# Nanobody variants against a PIN domain protein

An exposed phenylalanine, set among acidic and aliphatic residues on a helix, marked the site studied on the target, a PIN domain-containing protein from Candidatus Thermoplasmatota. All structures and outcomes below were computed, and remain plausible predictions that no measurement has checked.

Target sequence: MELVIDANILFSALIKKGVTRELMLNDELNLFTPEYIIDEFFEHISEIENKIHSRKYPLVNVLEELLTESKLSIVPLDDIRPYIAEARKISPDLDDALYFAAALKLKCGIWSNDKKLKNQKYVDVYTTYDLIKML

Starting nanobody: QVQLVESGGGLVQAGGSLRLSCAASGYTSRQIFVGWFRQAPGKEREGVAAMNASLDSPLYADSVKGRFTISRDKGKNTVYLQMDSLKPEDTATYYCAAIGVYGYGITSFQWGQGTQVTVSS

The predicted pose of the binder on its target:
């Protein structure tokens, strides 16, 4: 099963051990995210640090772990660029248009806990709860 | 294929400075992530500095913040680590790392071979 994940899913799995991290390691899932995820990590450094303040692990190592040990594939911006105009028409939230563009390119669903993304019929959107029931 | 080659390591006295360079060779990909890591004998490799494709938000380990500066020369496809106020605890092999983007679904974390930095007291 191929899914595009949003930044909140990824950061949730990085911040703490739990169901999200366990699902990301599930062999039945093939996970993708747009290239912009790296920029979002750098833009949210302070928030991420505050949420993991009990850990003495440097954030540079967290980023390396994200990029090397997860089964996550990064989708280049150039590969999804032809789909951005279509994605903006169907995205309920313009900030999420890149995730929809990746999903249109890959012909797959999105893993997101933002239920507002279900308010369209062109791309399947699965919450963490949905995925637990299906797997 | 991209090959990363570090240079600029050496022996320096405590309080001194070194500038490490990382040149990418081979054809093609733009880098979306560059970083510097280090490993001292008997220790785990640790991240030192990183940046995204822009230089807007560099990230540093707490142990080097204020002393080290990561920078990039896009014209020469080269990444630098300026290391000031060096301490004996900075003694390690320093590795450059990058992720390049080329084609769909092909992203790889590329590592250099390392350059030795030795800081004497």
């Amino acid at each position: 099963m191929e899914l595009v994940i949003d930044a909140n899913i990824l950061f949730s799995a990085l911040i703490k051990k739990g169901v999200t991290r366990e699902l990301m390691l599930n062999d039945e899932l093939n996970l993708f995210t747009p290239e912009y995820i790296i920029d979002e990590f750098f833009e949210h450094i302070s928030e991420i640090e505050n949420k993991i303040h009990s850990r003495k692990y440097p954030l540079v190592n967290v980023l390396e772990e994200l990029l090397t040990e997860s089964k996550l594939s990064i989708v280049p911006l150039d590969d999804i660029r032809p789909y951005i105009a279509e994605a903006r028409k169907i995205s309920p939230d313009l900030d999420d248009a890149l995730y929809f563009a990746a999903a249109l390119k890959l012909k797959c669903g999105i893993w997101s806990n933002d239920k507002k993304l279900k308010n369209q019929k062109y791309v399947d959107v699965y919450t963490t709860y949905d995925l637990i029931k299906m797997l | 294929q991209v090959q990363l080659v570090e240079s600029g390591g050496g022996l320096v006295q405590a309080g001194g400075s070194l500038r490490l360079s990382c040149a990418a060779s081979g054809y093609t990909s733009r880098q979306i992530f560059v970083g510097w890591f280090r490993q001292a004998p008997g220790k785990e490799r640790e991240g030192v500095a990183a940046m995204n494709a822009s230089l807007d938000s560099p990230l540093y380990a707490d142990s080097v913040k204020g002393r080290f500066t990561i920078s990039r020369d896009k014209g020469k496809n080269t990444v630098y680590l300026q290391m000031d106020s060096l301490k004996p605890e900075d003694t390690a092999t320093y590795y450059c790392a990058a992720i390049g983007v080329y084609g769909y679904g092909i992203t790889s974390f590329q590592w250099g071979q390392g350059t030795q930095v030795t800081v004497s007291s």

In the starting model, that phenylalanine, target F42, lay against N52 and S57 of the binder's CDR2 loop. CDR1 met target E35, I38 and L63, CDR3 reached target L67 and P76, and the framework rested on target V60, N61 and E64. Each variant was made from the working design, the best binder up to that point.

1. Y104→R + F109→Q replaced two CDR3 aromatics. Y104 had grazed target P76 and D79, while F109 had lain against target E64, L67 and T68. The variant came out behind in the prediction. It could not be placed reliably on the target, so contacts offered no explanation, and neither mutation could be blamed alone.

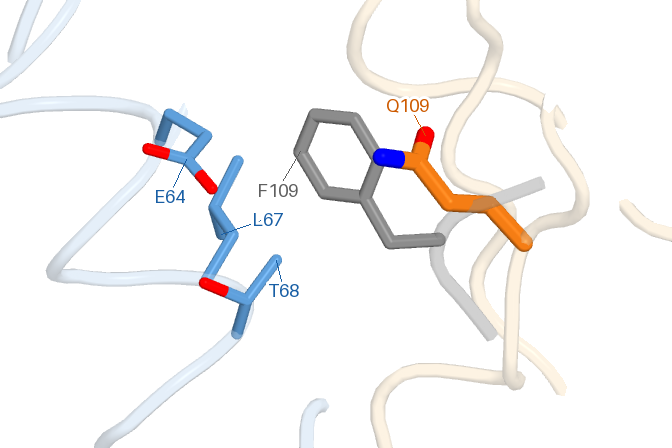
F109→Q overlaid on the earlier pose near target E64, L67 and T68, with the old side chain gray, the new one orange and target residues blue. Only one of the repeated predictions is pictured each time, with dashes for its possible hydrogen bonds; the discussion ignores those that don't recur across predictions.

2. R30→H + F33→I altered CDR1, where R30 had formed a salt bridge with target E35 and F33 had touched target L63. The pair underperformed in silico, leaving the binding position uncertain. A mostly neutral histidine would probably forfeit the salt bridge, although its effect was not isolated.

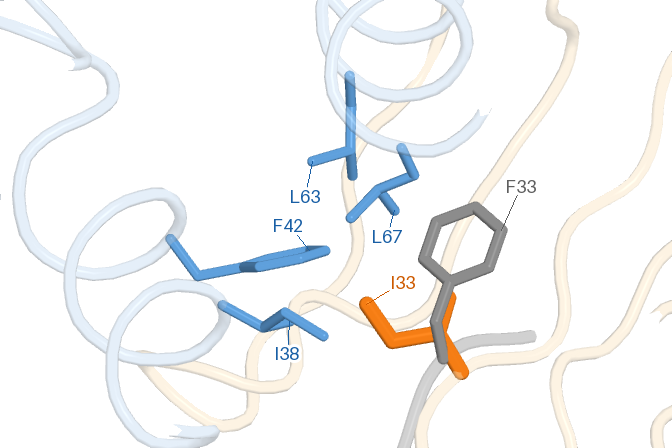
F33→I overlaid on the earlier pose, with target I38, F42, L63 and L67.

3. I32→S + L59→M changed a CDR1 residue that had contacted target E35 and I38, and a CDR2 residue that had contacted target I45, L59 and V60. The prediction was about level, and the variant was set aside. In a shifted pose, S32 hydrogen-bonded to target E35 and M59 met target D39 and F42. Losing the framework's hydrogen bonds to target N61 may have offset these gains.

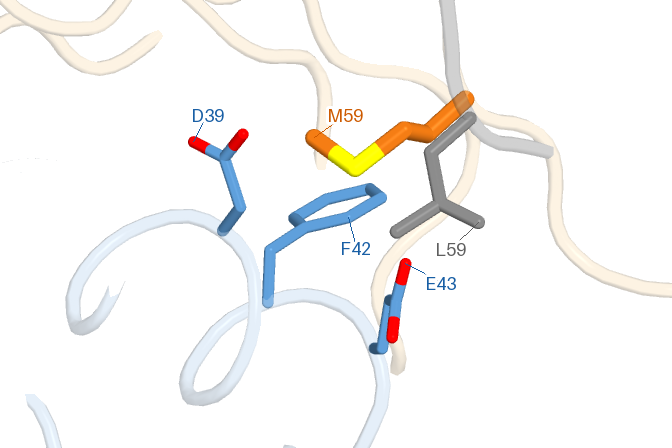
L59→M with target D39, F42 and E43, the old binder overlaid on the new pose.

4. M51→W + G103→L enlarged a CDR2 residue that had brushed target F42 and a CDR3 glycine with no lasting contact. The result was far inferior by the score and had no dependable pose. Added bulk may have distorted either loop.

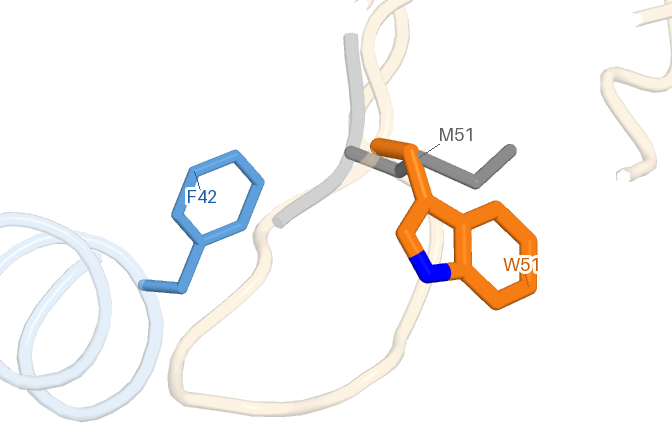
M51→W overlaid on the earlier pose beside target F42.

5. F109→Q alone removed the ring that had rested on target E64, L67 and T68. It made little difference in silico and was not kept. The glutamine only skimmed target E64, and the binder shifted, losing its bonds to target N61 while V101 reached target I74. The setback in variant 1 therefore probably arose from Y104→R or the combination.

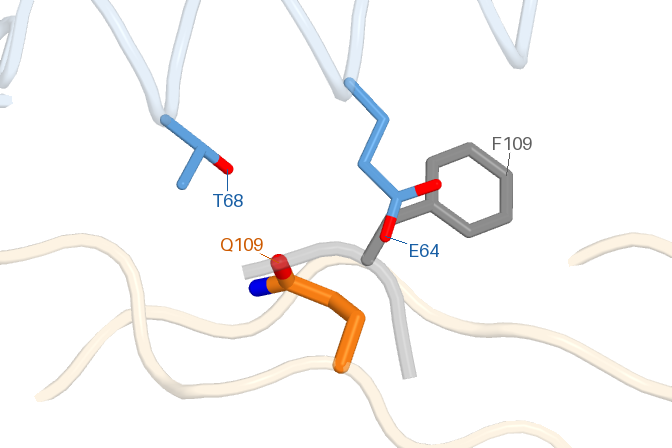
F109→Q with target E64 and T68, the old binder overlaid on the new pose.

6. I32→D + F109→K put charges where hydrophobic side chains had touched target E35 and I38, and target E64, L67 and T68, respectively. The pair was predicted to destabilize the complex. No reliable placement emerged, but repulsion between the aspartate and target E35 was a plausible contributor.

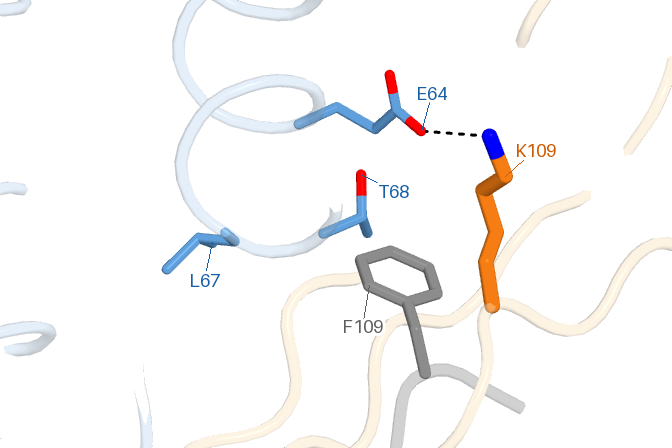
F109→K with target E64, L67 and T68.

7. I32→L exchanged the CDR1 isoleucine lying on target E35 and I38 for its isomer. The two designs roughly tied in the prediction, and isoleucine stayed. Leucine touched the same residues, suggesting that the exact branching mattered little.

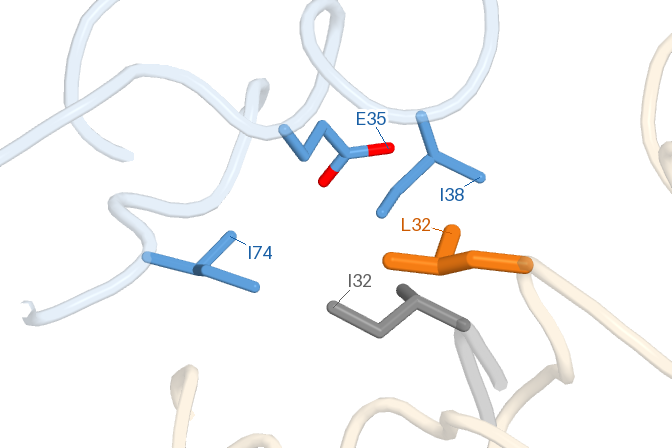
I32→L with target E35, I38 and I74.

8. I32→Y introduced an aromatic ring at the same contact with target E35 and I38. This variant was inferior by the score, and its pose was unresolved. The larger side chain may have fitted poorly among the neighbors it had in this design.

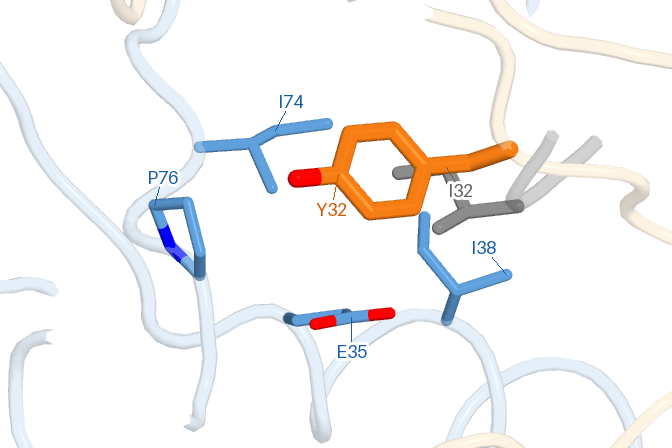
I32→Y with target E35, I38, I74 and P76.

9. I106→P changed a CDR3 residue that had made no consistent target contact. It came out ahead in the prediction and became the working design. P106 leaned on target K71, Y104 settled on target P76, the G105 backbone hydrogen-bonded to target S73, and T107 paired backbone to backbone with target L72. Proline restricts backbone rotation and probably held the loop in a shape suited to this stretch of the target.

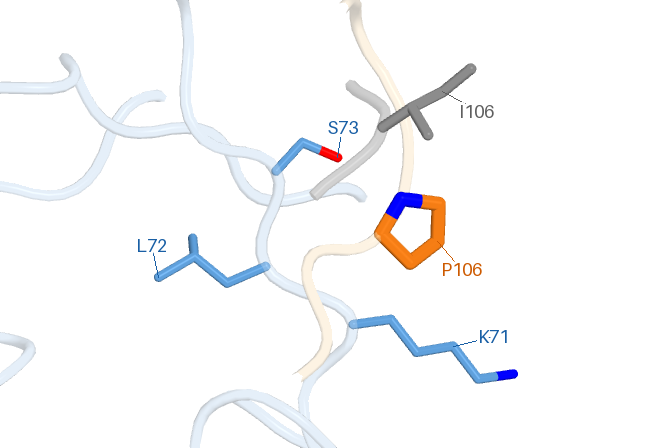
I106→P with target K71, L72 and S73, the old binder overlaid on the new pose.

10. S54→V + T107→Y replaced two small polar residues. S54 in CDR2 had scarcely reached target D39, whereas T107 had hydrogen-bonded to the backbone of target L72 and I74. The variant fell behind the new working design in the prediction. V54 met target L77, and Y107 covered target L67 and I74 while keeping a bond to target L72. The accompanying shift broke the framework's bonds to target N61, perhaps costing more than the added packing returned.

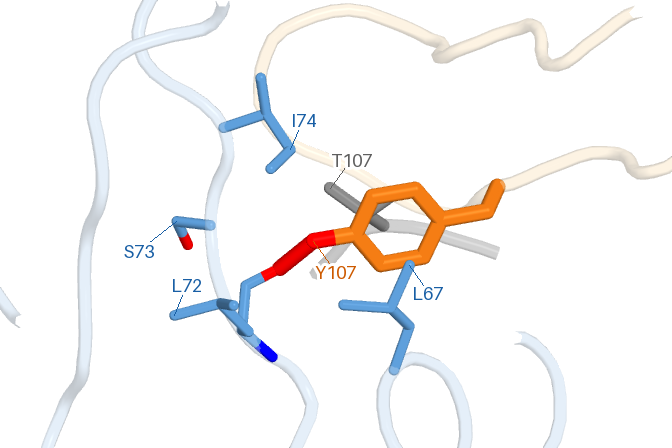
T107→Y with target L67, L72, S73 and I74.

11. I32→Y + I99→W enlarged two isoleucines. I32 had contacted target E35, I38 and I74, and I99 in CDR3 by now only grazed target L67 and I74. The pair was predicted to stabilize the complex and was carried forward. W99 spanned target I38, F42, L67 and I74, while Y32 kept the old contacts and added a hydrogen bond to target E35. The indole plausibly filled an underused hydrophobic patch. Since tyrosine had fared poorly in variant 8, its fit may have depended on W99 or P106.

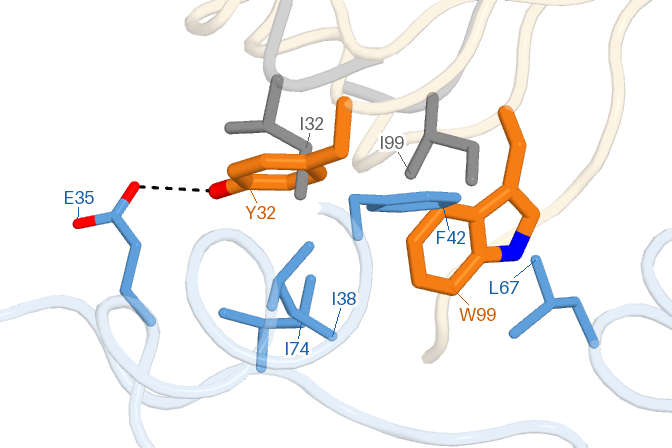
I32→Y + I99→W with target E35, I38, F42, L67 and I74.

12. P58→T removed a CDR2 proline that had no steady partner on the target. The computed result was essentially unchanged, so proline remained. T58 lightly touched target F42 and I45. Binder N52 gained a hydrogen bond to target D39 as Y32 lost its bond to target E35, apparently an even trade.

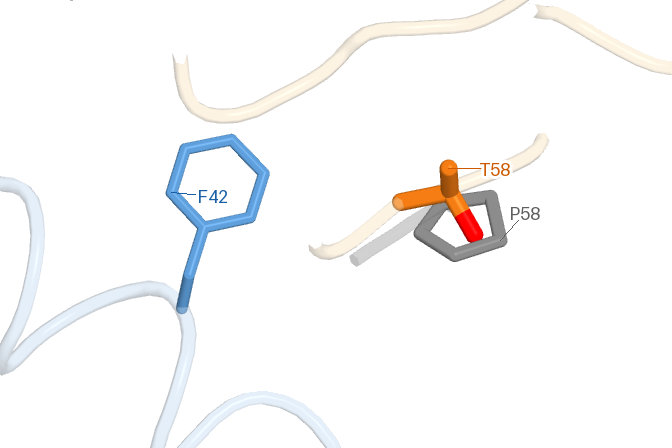
P58→T beside target F42.

13. R30→P + T107→D replaced the arginine paired with target E35 and the threonine lying along target L72 and I74. The variant underperformed in silico. P30 made no persistent contact, and D107 hydrogen-bonded to the backbone of target I74 but gave up the threonine's packing and its pairing with target L72. Losses at either position could have been responsible.

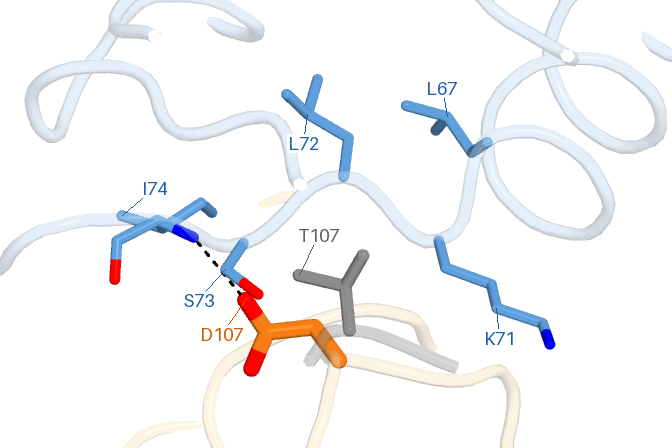
T107→D with target L67, K71, L72, S73 and I74.

14. F33→I + S54→R changed a CDR1 ring that had rested on target F42 and L63, and the serine at the fringe of target D39. This variant was far superior by the score and became the working design. I33 fitted against target I38 and F42, R54 formed a salt bridge with target D39, and N52 regained its hydrogen bond to that aspartate. Charge pairing probably helped, and the smaller residue at 33 may have suited the space beside W99, which variant 2 had lacked. The two contributions were not separated.

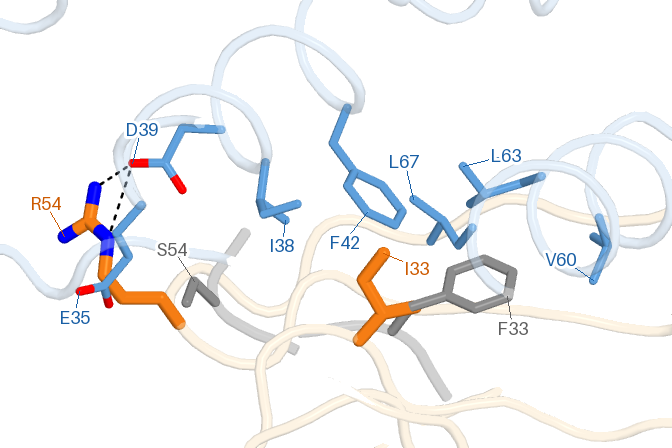
F33→I + S54→R with target E35, I38, D39, F42, V60, L63 and L67.

15. R54→L substituted a neutral side chain for the arginine paired with target D39. It was predicted to destabilize the complex severely. L54 found no lasting partner, the binder shifted, and I33 lost target I38 and F42. This single mutation supported the inference that the salt bridge helped hold the pose.

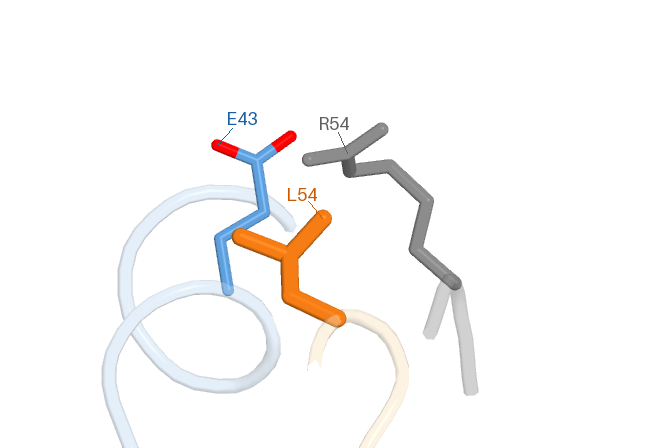
R54→L near target E43, the old binder overlaid on the new pose.

16. Y32→F + S57→G removed the hydroxyl from a ring touching target E35 and I74, and the side chain from a CDR2 serine touching target F42. The variant came out far behind in the prediction, with no trustworthy pose. Lost polarity beside target E35 or a looser CDR2 were both possible causes, but no contacts were available to distinguish them.

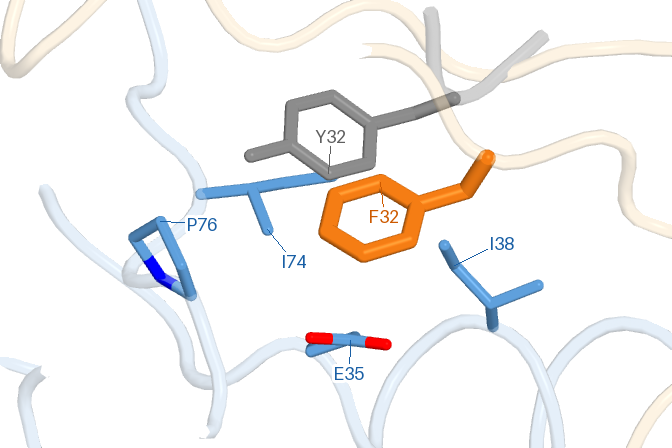
Y32→F with target E35, I38, I74 and P76.

17. L55→T + Y104→S made two residues smaller and more polar. L55 in CDR2 had lain against target D39, while Y104 no longer held a steady contact. The pair outperformed the working design in silico and was kept. T55 only brushed target D39, S104 stayed free, and binder L59 gained contact with target F42. These small changes did not clearly explain the gain, though less hydrophobic bulk beside an acid may have helped.

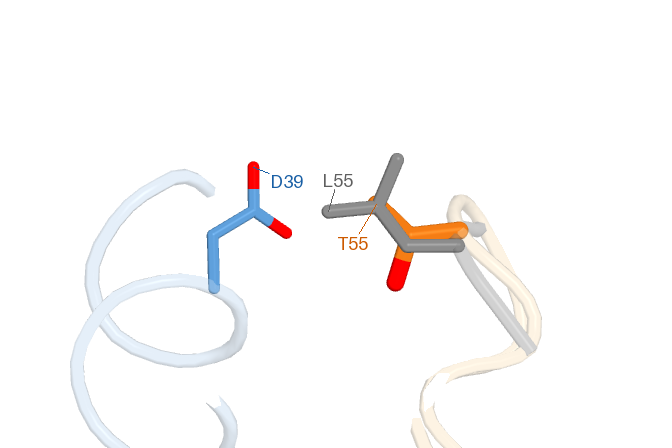
L55→T beside target D39.

Variant 17 was the best design overall and came out far ahead of the start in the prediction. It carried I32→Y + F33→I + S54→R + L55→T + I99→W + Y104→S + I106→P, and its interface was modelled with confidence.

Final nanobody: QVQLVESGGGLVQAGGSLRLSCAASGYTSRQYIVGWFRQAPGKEREGVAAMNARTDSPLYADSVKGRFTISRDKGKNTVYLQMDSLKPEDTATYYCAAWGVYGSGPTSFQWGQGTQVTVSS

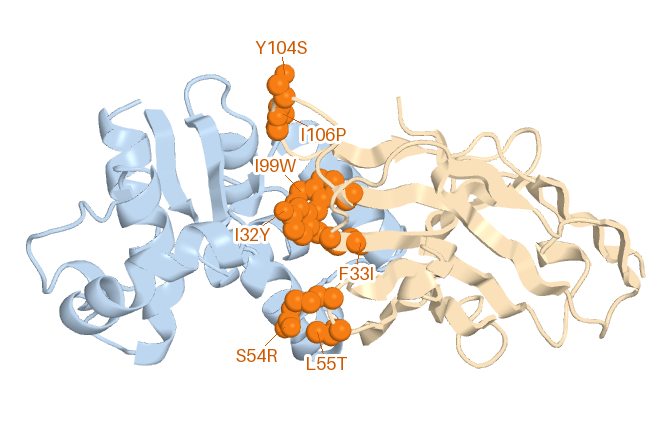
The final complex, with the target pale blue, the binder pale orange and side chains that differ from the start as orange spheres.

The predictions favored hydrophobic coverage of target I38, F42, L67 and I74, supplied by a large aromatic at binder position 99 together with isoleucine at 33 and tyrosine at 32. At the acidic edge, they favored a long, positive side chain at binder 54 and a hydrogen-bonding asparagine at 52, both directed at target D39. In CDR3, they favored proline at 106 followed by a small, polar threonine that bonded to the target backbone. Binder L59 and the framework completed the interface around target V60, N61 and E64.

The predictions disfavored leucine in place of binder R54, and tyrosine at 32 without the accompanying CDR3 mutations. They also argued against aspartate at binder 32 or 107, bulk at 51, 103 or 107, replacing R30, arginine at 104, and trimming Y32 and S57 together, although each of those cautions rested on paired mutations.